User: What is the target, and where does the binder sit on it?

Target: MKISEIKEILKGRMLCGEDRMDAVIVAGGAADLMEDVLAAAAKGCVLLTGVTTDHVIRTSKIVGVETIVIVRGKNPPKEFIEMAKSFEIPLMVTEYSLFVACGRLYMNGIRGLDGSW

Starting nanobody: QVQLVESGGGMVQPGGSLRLSCAASGFSISTALLSWVRRAPGKGPEWVSDIYVPRDMTWYADSVKGRFTISRDNAKNTLYLQMNSLKPEDTALYYCARYDIYYPGGFEHWGQGTQVTVSS

Structure prediction before any mutation:
């Protein structure tokens, strides 16, 4: 599944990384607590989260997250967006809640990490 | 015991240059993501630059891009920040920090900072 398809499925608004919309996602991870983001993030994944700290950006780059989806229509701080842009991590916002966003991606073939369905 | 010690701050005129150093001990910088963060008087922390040493990747805040260069010397276990074309708005206490993916907030260990003052 491409980032462009995720954007359509989630009715997403891109905040940066529109030049990478053809990048392919191999799994999904989701968390609303930073310690759970560490468990949810993996190489090649889409990360769905309500957490908007710079810790999310650094973790995502180190582990190889392909794109970040901010849920519940939250408006991330300007500093968060600037860092995502600098680190070249595509960033979008969806109005959907975390559960609904995950459900919509799951119904379209995205699966969890480590073979968890 | 992890320690970070910043040095190289001082007073300079606008347009001047400074090179900051961050001597690390208790860990190898060769495996680390290291950050420069600054705090201007009466302001919160502002991210300046990161280096992820294992993949030799560097990133900069828009406000310093093209003027500042982050680098390191693995043999000396030392991080650097070359600051060129300095502006009054660069006046701040500059900190280096080691990123820890497992620490809440990401940064457990900070240096004490080195003051940079840019004024005529």
């Amino acid at each position: 599944m491409k980032i462009s398809e995720i954007k359509e499925i989630l009715k997403g608004r891109m905040l940066c990384g529109e030049d990478r919309m053809d990048a392919v996602i191999v799994a999904g991870g989701a968390a609303d607590l930073m310690e759970d983001v560490l468990a949810a993030a993996a190489k090649g994944c889409v990360l769905l989260t309500g957490v908007t700290t710079d810790h999310v950006i650094r973790t995502s780059k180190i582990v190889g997250v392909e794109t970040i989806v901010i849920v519940r229509g939250k408006n991330p701080p300007k500093e968060f967006i600037e860092m995502a842009k600098s680190f070249e991590i595509p960033l979008m916002v969806t109005e959907y809640s975390l559960f609904v966003a995950c459900g919509r991606l799951y119904m379209n073939g995205i699966r969890g990490l480590d073979g968890s369905w | 015991q992890v320690q970070l010690v910043e040095s190289g701050g001082g007073m300079v005129q606008p347009g001047g240059s400074l090179r900051l150093s961050c001597a690390a001990s208790g860990f190898s910088i060769s495996t680390a993501l290291l950050s420069w963060v600054r705090r201007a008087p009466g302001k919160g922390p502002e991210w300046v630059s990161d280096i992820y040493v294992p993949r030799d990747m560097t990133w900069y805040a828009d406000s310093v891009k093209g003027r500042f260069t982050i680098s390191r010397d693995n043999a000396k276990n030392t991080l650097y920040l070359q600051m060129n074309s300095l502006k009054p708005e660069d006046t701040a206490l500059y900190y280096c920090a080691r990123y820890d993916i497992y620490y809440p907030g990401g940064f457990e260990h900070w240096g004490q900072g080195t003051q940079v003052t840019v004024s005529s």

Reply: The target is a bacterial DRTGG domain-containing protein. Its site is helical, with nonpolar Leu38, Ile62, Met83 and Phe87 alongside polar His55, Arg58, Thr59 and Lys61. The nanobody meets it with all three CDR loops and part of its framework. Numbering is sequential along each chain. All structures and binding effects here are predicted, not measured in a laboratory.

User: What does Trp59Val + Gly106Thr do to the nanobody?

Reply: Computed binding goes down sharply. Trp59 in CDR2 rests against the target's Lys61 and Phe87, while Gly106 in CDR3 grazes target His55. The variant has no reliable pose. Valine may be too small to replace the broad indole ring, though either mutation could be responsible.

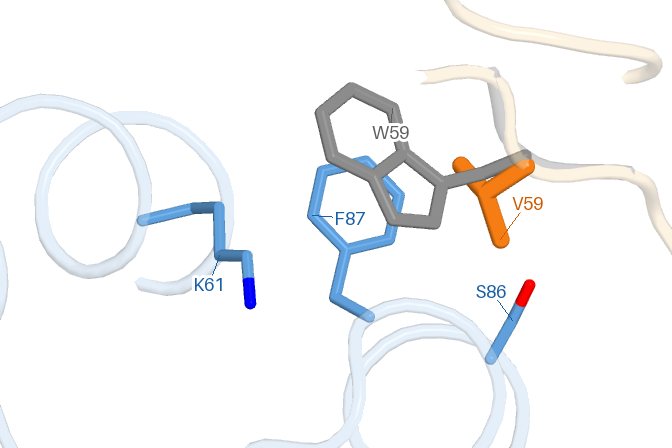
Trp59Val overlaid on the earlier pose, with the old side chain gray, the new one orange, and target Lys61, Ser86 and Phe87 blue. Throughout, dashed lines are the polar contacts of just the one model drawn; only those that persist from model to model count as bonds in the text.

User: And Ser35Glu + Asp100Ser?

Reply: It sends computed binding far down, leaving the pose uncertain. Ser35 in CDR1 only brushes target Arg58, and Asp100 in CDR3 has no consistent contact. Glutamate could in principle pair with arginine, but may not fit here.

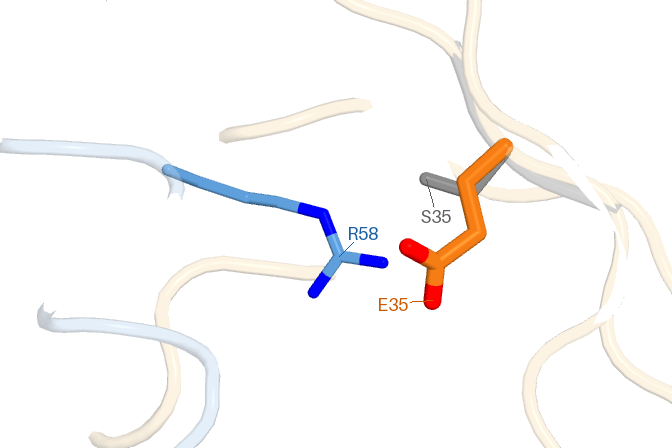
Ser35Glu overlaid on the earlier pose, beside target Arg58.

User: How about Arg55Asp + Ile101Leu?

Reply: Computed binding drops steeply, with no dependable pose. Arg55 in CDR2 hydrogen-bonds to the backbone of target Lys61, and Ile101 in CDR3 nestles against target Leu38, Thr59 and Ile62. Aspartate reverses a charge and leucine moves a branch point; either might spoil the fit.

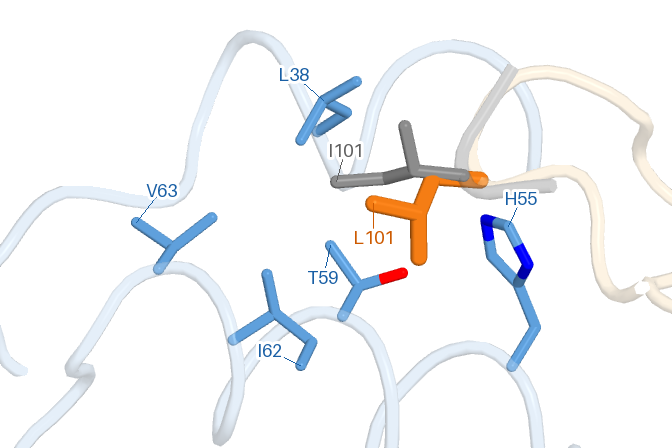
Ile101Leu among target Leu38, His55, Thr59, Ile62 and Val63.

User: What comes of Leu33Phe + Gly105Thr?

Reply: Computed binding goes up, and this variant replaces the start as the running best. Leu33 in CDR1 lies against target Arg58 and Ile62; phenylalanine keeps both and also reaches Phe87. Position 105 in CDR3 skims target His55 before and after. Elsewhere, framework Trp47 gains a backbone hydrogen bond to target Glu79, and binder Tyr52 loses its packing against target Ile62. The larger ring plausibly fills space better, although the two mutations are not separated.

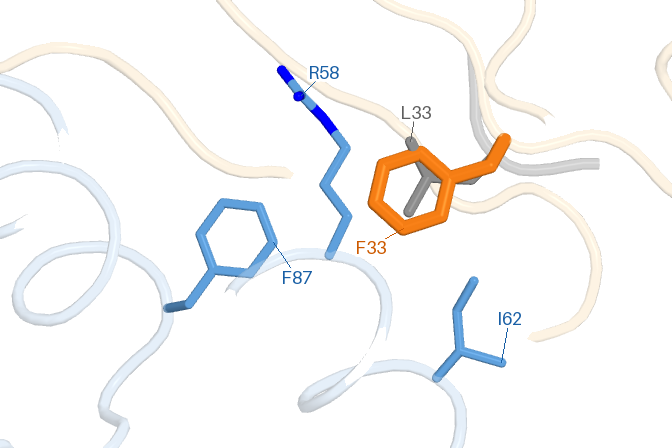
Leu33Phe with target Arg58, Ile62 and Phe87.

User: From there, what about Phe33Tyr + Asp50Trp?

Reply: Computed binding goes a long way down, and no pose is trustworthy. Asp50 in CDR2 forms a salt bridge with target Arg58 and touches Phe87, both also partners of binder Phe33. Removing the charge while enlarging both side chains probably leaves that arginine unpaired and crowded.

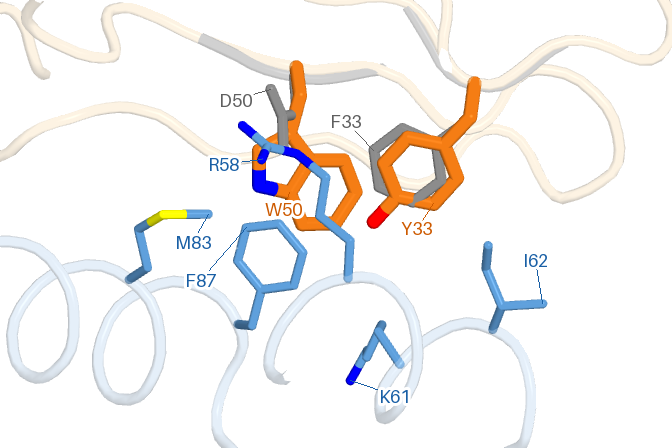
Phe33Tyr + Asp50Trp overlaid on the earlier pose, near target Arg58, Ile62 and Phe87.

User: What happens with Trp59Ile + Ile101Gly?

Reply: Computed binding falls heavily, and the nanobody sits differently. Ile59 meets target Arg58, Lys61 and Ile62, without tryptophan's Phe87 contact. Gly101 makes a backbone-to-backbone hydrogen bond with target Met34, but the packing against Leu38, Thr59 and Ile62 is gone. Shrinking both residues likely removes nonpolar surface that holds the original orientation.

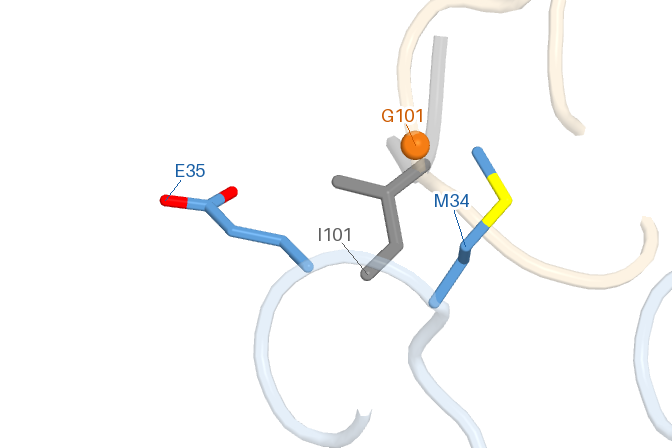
Ile101Gly near target Met34 and Glu35, with the old binder overlaid on the new pose.

User: And Arg55Trp + Pro104Leu?

Reply: This takes computed binding far down. In the running best, binder Arg55 only grazes target Lys61 and Ile62, whereas tryptophan packs against Ile62. Position 104 in CDR3 brushes target Met34 and His55 as proline, and Met34 and Glu35 as leucine. Binder Asp62 loses its packing with target Glu82, and binder Tyr99 loses target Ile62 and a bond to the Thr59 backbone. Proline's rigidity may help position the loop.

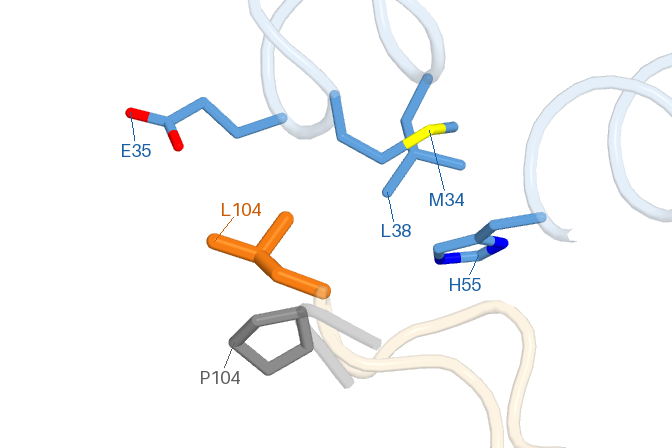
Pro104Leu with target Met34, Glu35, Leu38 and His55.

User: How does Asp50Tyr + Trp59Val fare?

Reply: Computed binding is much lower, with no settled pose. Tyrosine cannot replace the salt bridge to target Arg58, and valine offers target Lys61 and Phe87 less surface, so CDR2 probably loses two supports together.

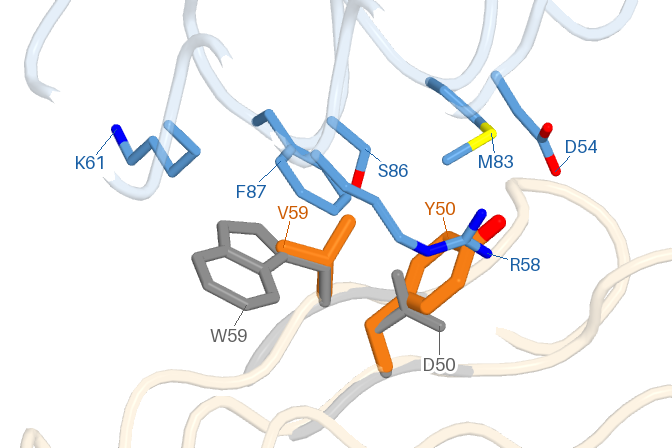
Asp50Tyr + Trp59Val overlaid on the earlier pose, near target Arg58, Lys61 and Phe87.

User: What about Tyr99Gln + Gly106Arg?

Reply: Down goes computed binding, by a wide margin. Tyr99 in CDR3 lies against target His55, Arg58 and Ile62 and hydrogen-bonds to His55 and Thr59. The variant cannot be placed reliably. Glutamine lacks the ring, and arginine may be too bulky beside target His55.

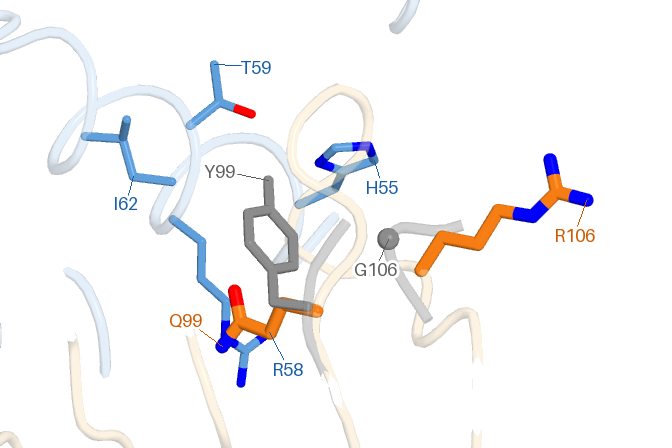
Tyr99Gln + Gly106Arg overlaid on the earlier pose, near target His55, Arg58, Thr59 and Ile62.

User: And Ile101Leu + Gly106Ala?

Reply: Computed binding goes down sharply as the pose shifts. Leu101 keeps target Ile62 but loses Leu38, Thr59 and a backbone hydrogen bond to His55, while Ala106 has no stable contact. Binder Tyr99 loses its bonds to the target backbone, and binder Asp62 its packing with target Glu82. CDR3 seems sensitive to shape, whether through isoleucine's branching or glycine's backbone freedom.

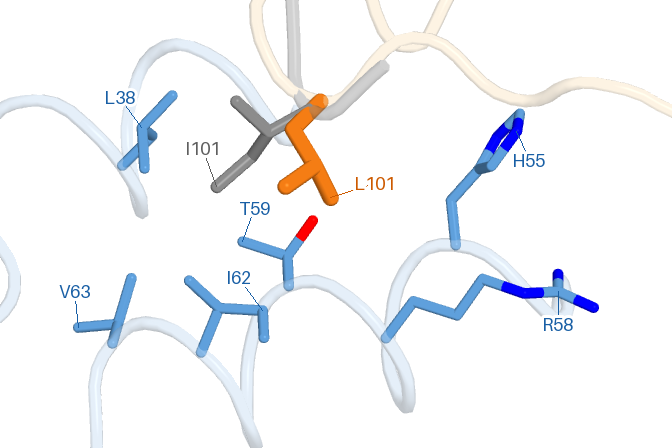
Ile101Leu with target Leu38, His55, Thr59 and Ile62.

User: What does Arg55Phe + Pro104Ile give?

Reply: A large fall in computed binding, without a reliable pose. Both original residues touch the target only lightly, so their contacts do not explain it. Loop shape may again matter, but so may an aromatic residue at binder position 55.

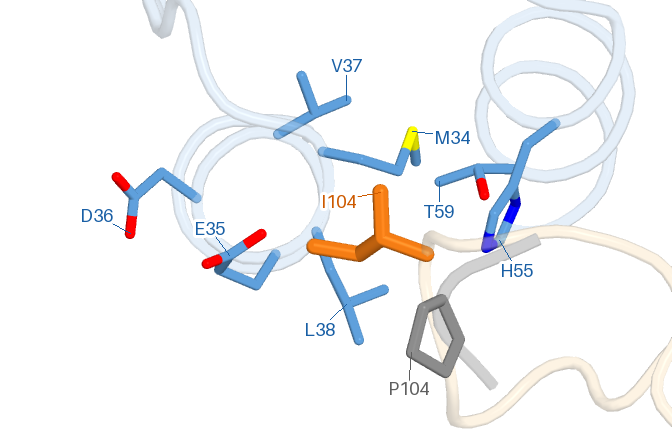
Pro104Ile overlaid on the earlier pose, near target Met34, Glu35, Leu38 and His55.

User: How about Asp50Val + Trp59Phe?

Reply: Computed binding goes far down, and the placement is uncertain. Phenylalanine keeps a smaller aromatic ring for target Lys61 and Phe87, but valine has no charge for Arg58. The missing salt bridge is a plausible cause, though not an isolated one.

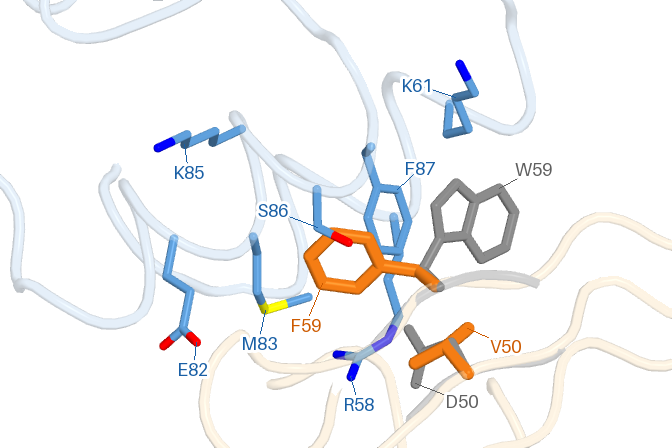
Asp50Val + Trp59Phe overlaid on the earlier pose, near target Arg58, Lys61 and Phe87.

User: What happens with Tyr99Phe + Tyr102Gly?

Reply: Computed binding holds about level, so the running best stays. Phe99 gives up tyrosine's hydrogen bonds yet still lies against target His55, Arg58 and Ile62. Position 102 in CDR3 goes from packing against target Leu38 to skimming it. Binder Pro104 gains a backbone hydrogen bond to target His55, while Ile101 loses target Ile62. The ring at 99 appears to matter more than its hydroxyl.

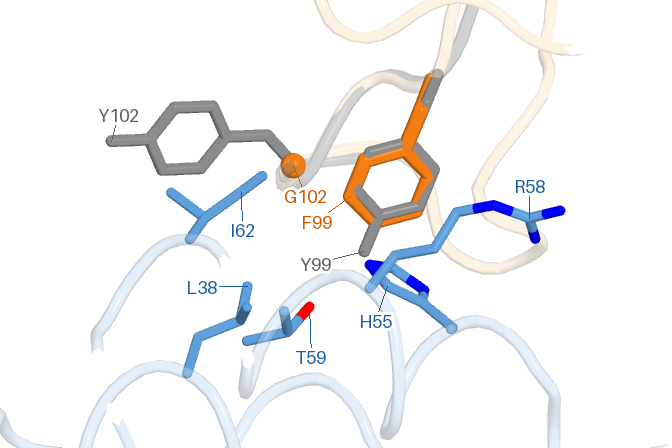
Tyr99Phe + Tyr102Gly with target Leu38, His55, Arg58, Thr59 and Ile62.

User: And Met57Glu + Tyr99Phe?

Reply: Computed binding goes up, making this the running best, with both mutations carried forward. Phe99 again keeps the ring contacts without the hydrogen bonds, and binder Pro104 and Ile101 respond as before. Position 57 in CDR2 only brushes target Lys61 either way, though glutamate may attract that lysine at a distance. The advantage over the previous variant could come from Glu57, from retaining Tyr102, or both.

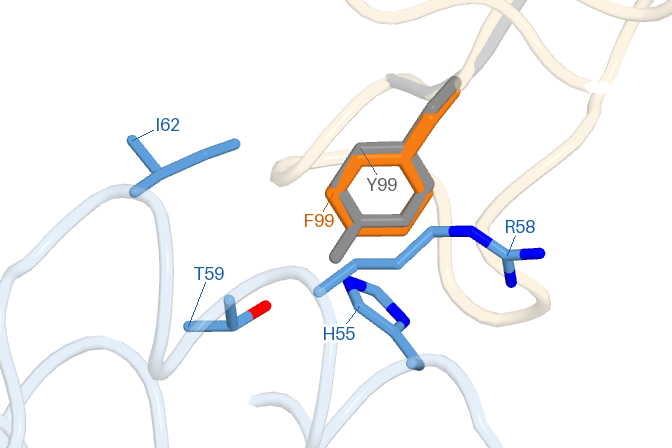
Tyr99Phe with target His55, Arg58, Thr59 and Ile62.

User: What about Trp59Tyr + Asp100Thr?

Reply: Computed binding drops a long way. Tyr59 keeps target Lys61 and Phe87 and adds Ser86, while position 100 grazes target His55 before and after. Binder Arg55 loses a hydrogen bond that it makes to the target's Ile62 backbone in the running best. These modest changes hardly explain so large a drop.

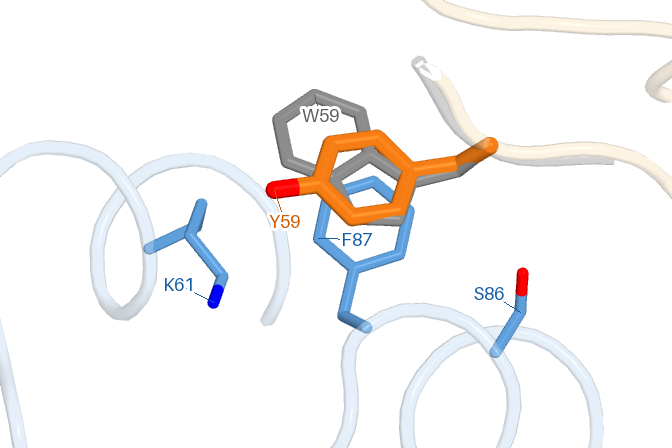
Trp59Tyr with target Lys61, Ser86 and Phe87.

User: How does Phe33Leu + Arg55Lys fare?

Reply: Computed binding goes down. Leu33 retains target Arg58 and Ile62 but no longer reaches Phe87. Binder Arg55 bonds to the backbone of target Lys61 and Ile62, whereas lysine finds no lasting contact, perhaps because it lacks arginine's broad, forked set of donors. Either loss could contribute.

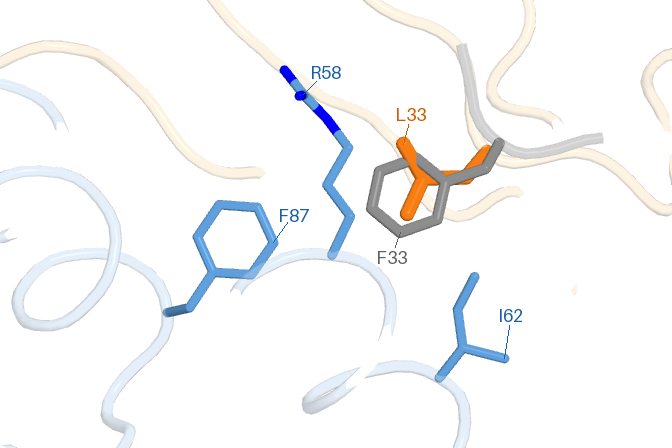
Phe33Leu with target Arg58, Ile62 and Phe87.

User: And Asp50Val + Gly106Tyr?

Reply: The pair pushes computed binding far down, with no credible pose. Valine removes the charge that pairs with target Arg58, and tyrosine puts a large ring where glycine just skims target His55, possibly crowding the loop.

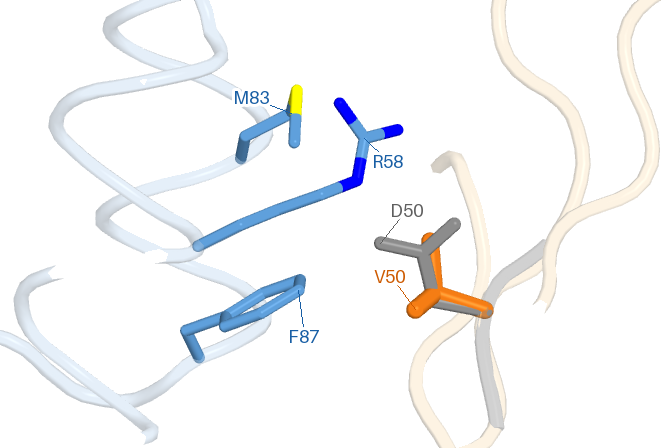
Asp50Val overlaid on the earlier pose, near target Arg58, Met83 and Phe87.

User: What does Glu57Ile + Trp59Gln do?

Reply: Computed binding goes down steeply, and the pose is unresolved. Isoleucine removes the negative charge near target Lys61, while polar glutamine is probably a poor substitute for the indole against target Lys61 and Phe87.

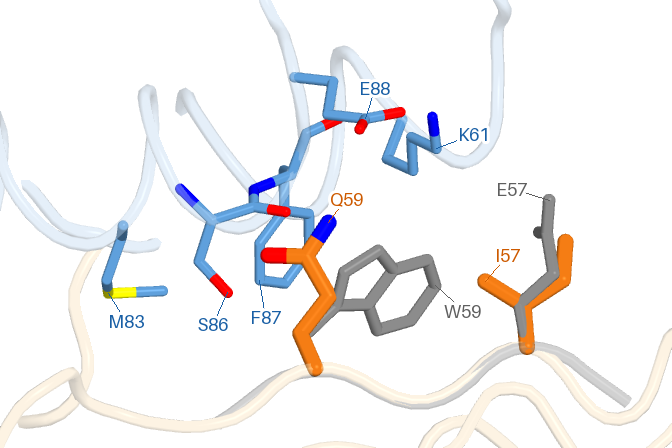
Glu57Ile + Trp59Gln overlaid on the earlier pose, near target Lys61, Ser86 and Phe87.

User: Which design comes out best overall?

Reply: The one carrying Leu33Phe + Met57Glu + Tyr99Phe + Gly105Thr. Its computed binding is far above the start's, and its interface is predicted with confidence.

Final nanobody: QVQLVESGGGMVQPGGSLRLSCAASGFSISTAFLSWVRRAPGKGPEWVSDIYVPRDETWYADSVKGRFTISRDNAKNTLYLQMNSLKPEDTALYYCARFDIYYPTGFEHWGQGTQVTVSS

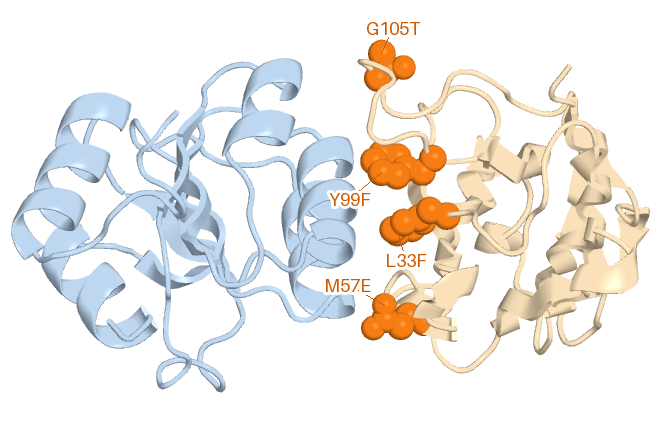
The final complex, with the target pale blue, the binder pale orange and side chains that differ from the start as orange spheres.

User: So what does this target want from a binder?

Reply: The predictions favor an acidic partner for target Arg58, supplied by Asp50, with aromatic rings around it: binder Phe33, Phe99 and Phe107 all lie against that arginine. They favor Phe33 reaching target Ile62 and Phe87, tryptophan at 59 spanning target Lys61 and Phe87, and isoleucine at 101 against target Leu38 and Thr59. Binder Arg55 bonds to the target backbone, Glu57 may complement target Lys61, and the CDR3 backbone bonds to target His55. Framework Trp47, Tyr60 and Asp62 cover the target's stretch from Glu79 to Phe87.

Because the mutations come in pairs, individual preferences remain inferences. Still, the predictions argue against removing the charge at binder position 50, shrinking Trp59, reshaping Ile101, replacing Asp100 or Pro104, or enlarging Gly106, even though the last three make little side-chain contact with the target.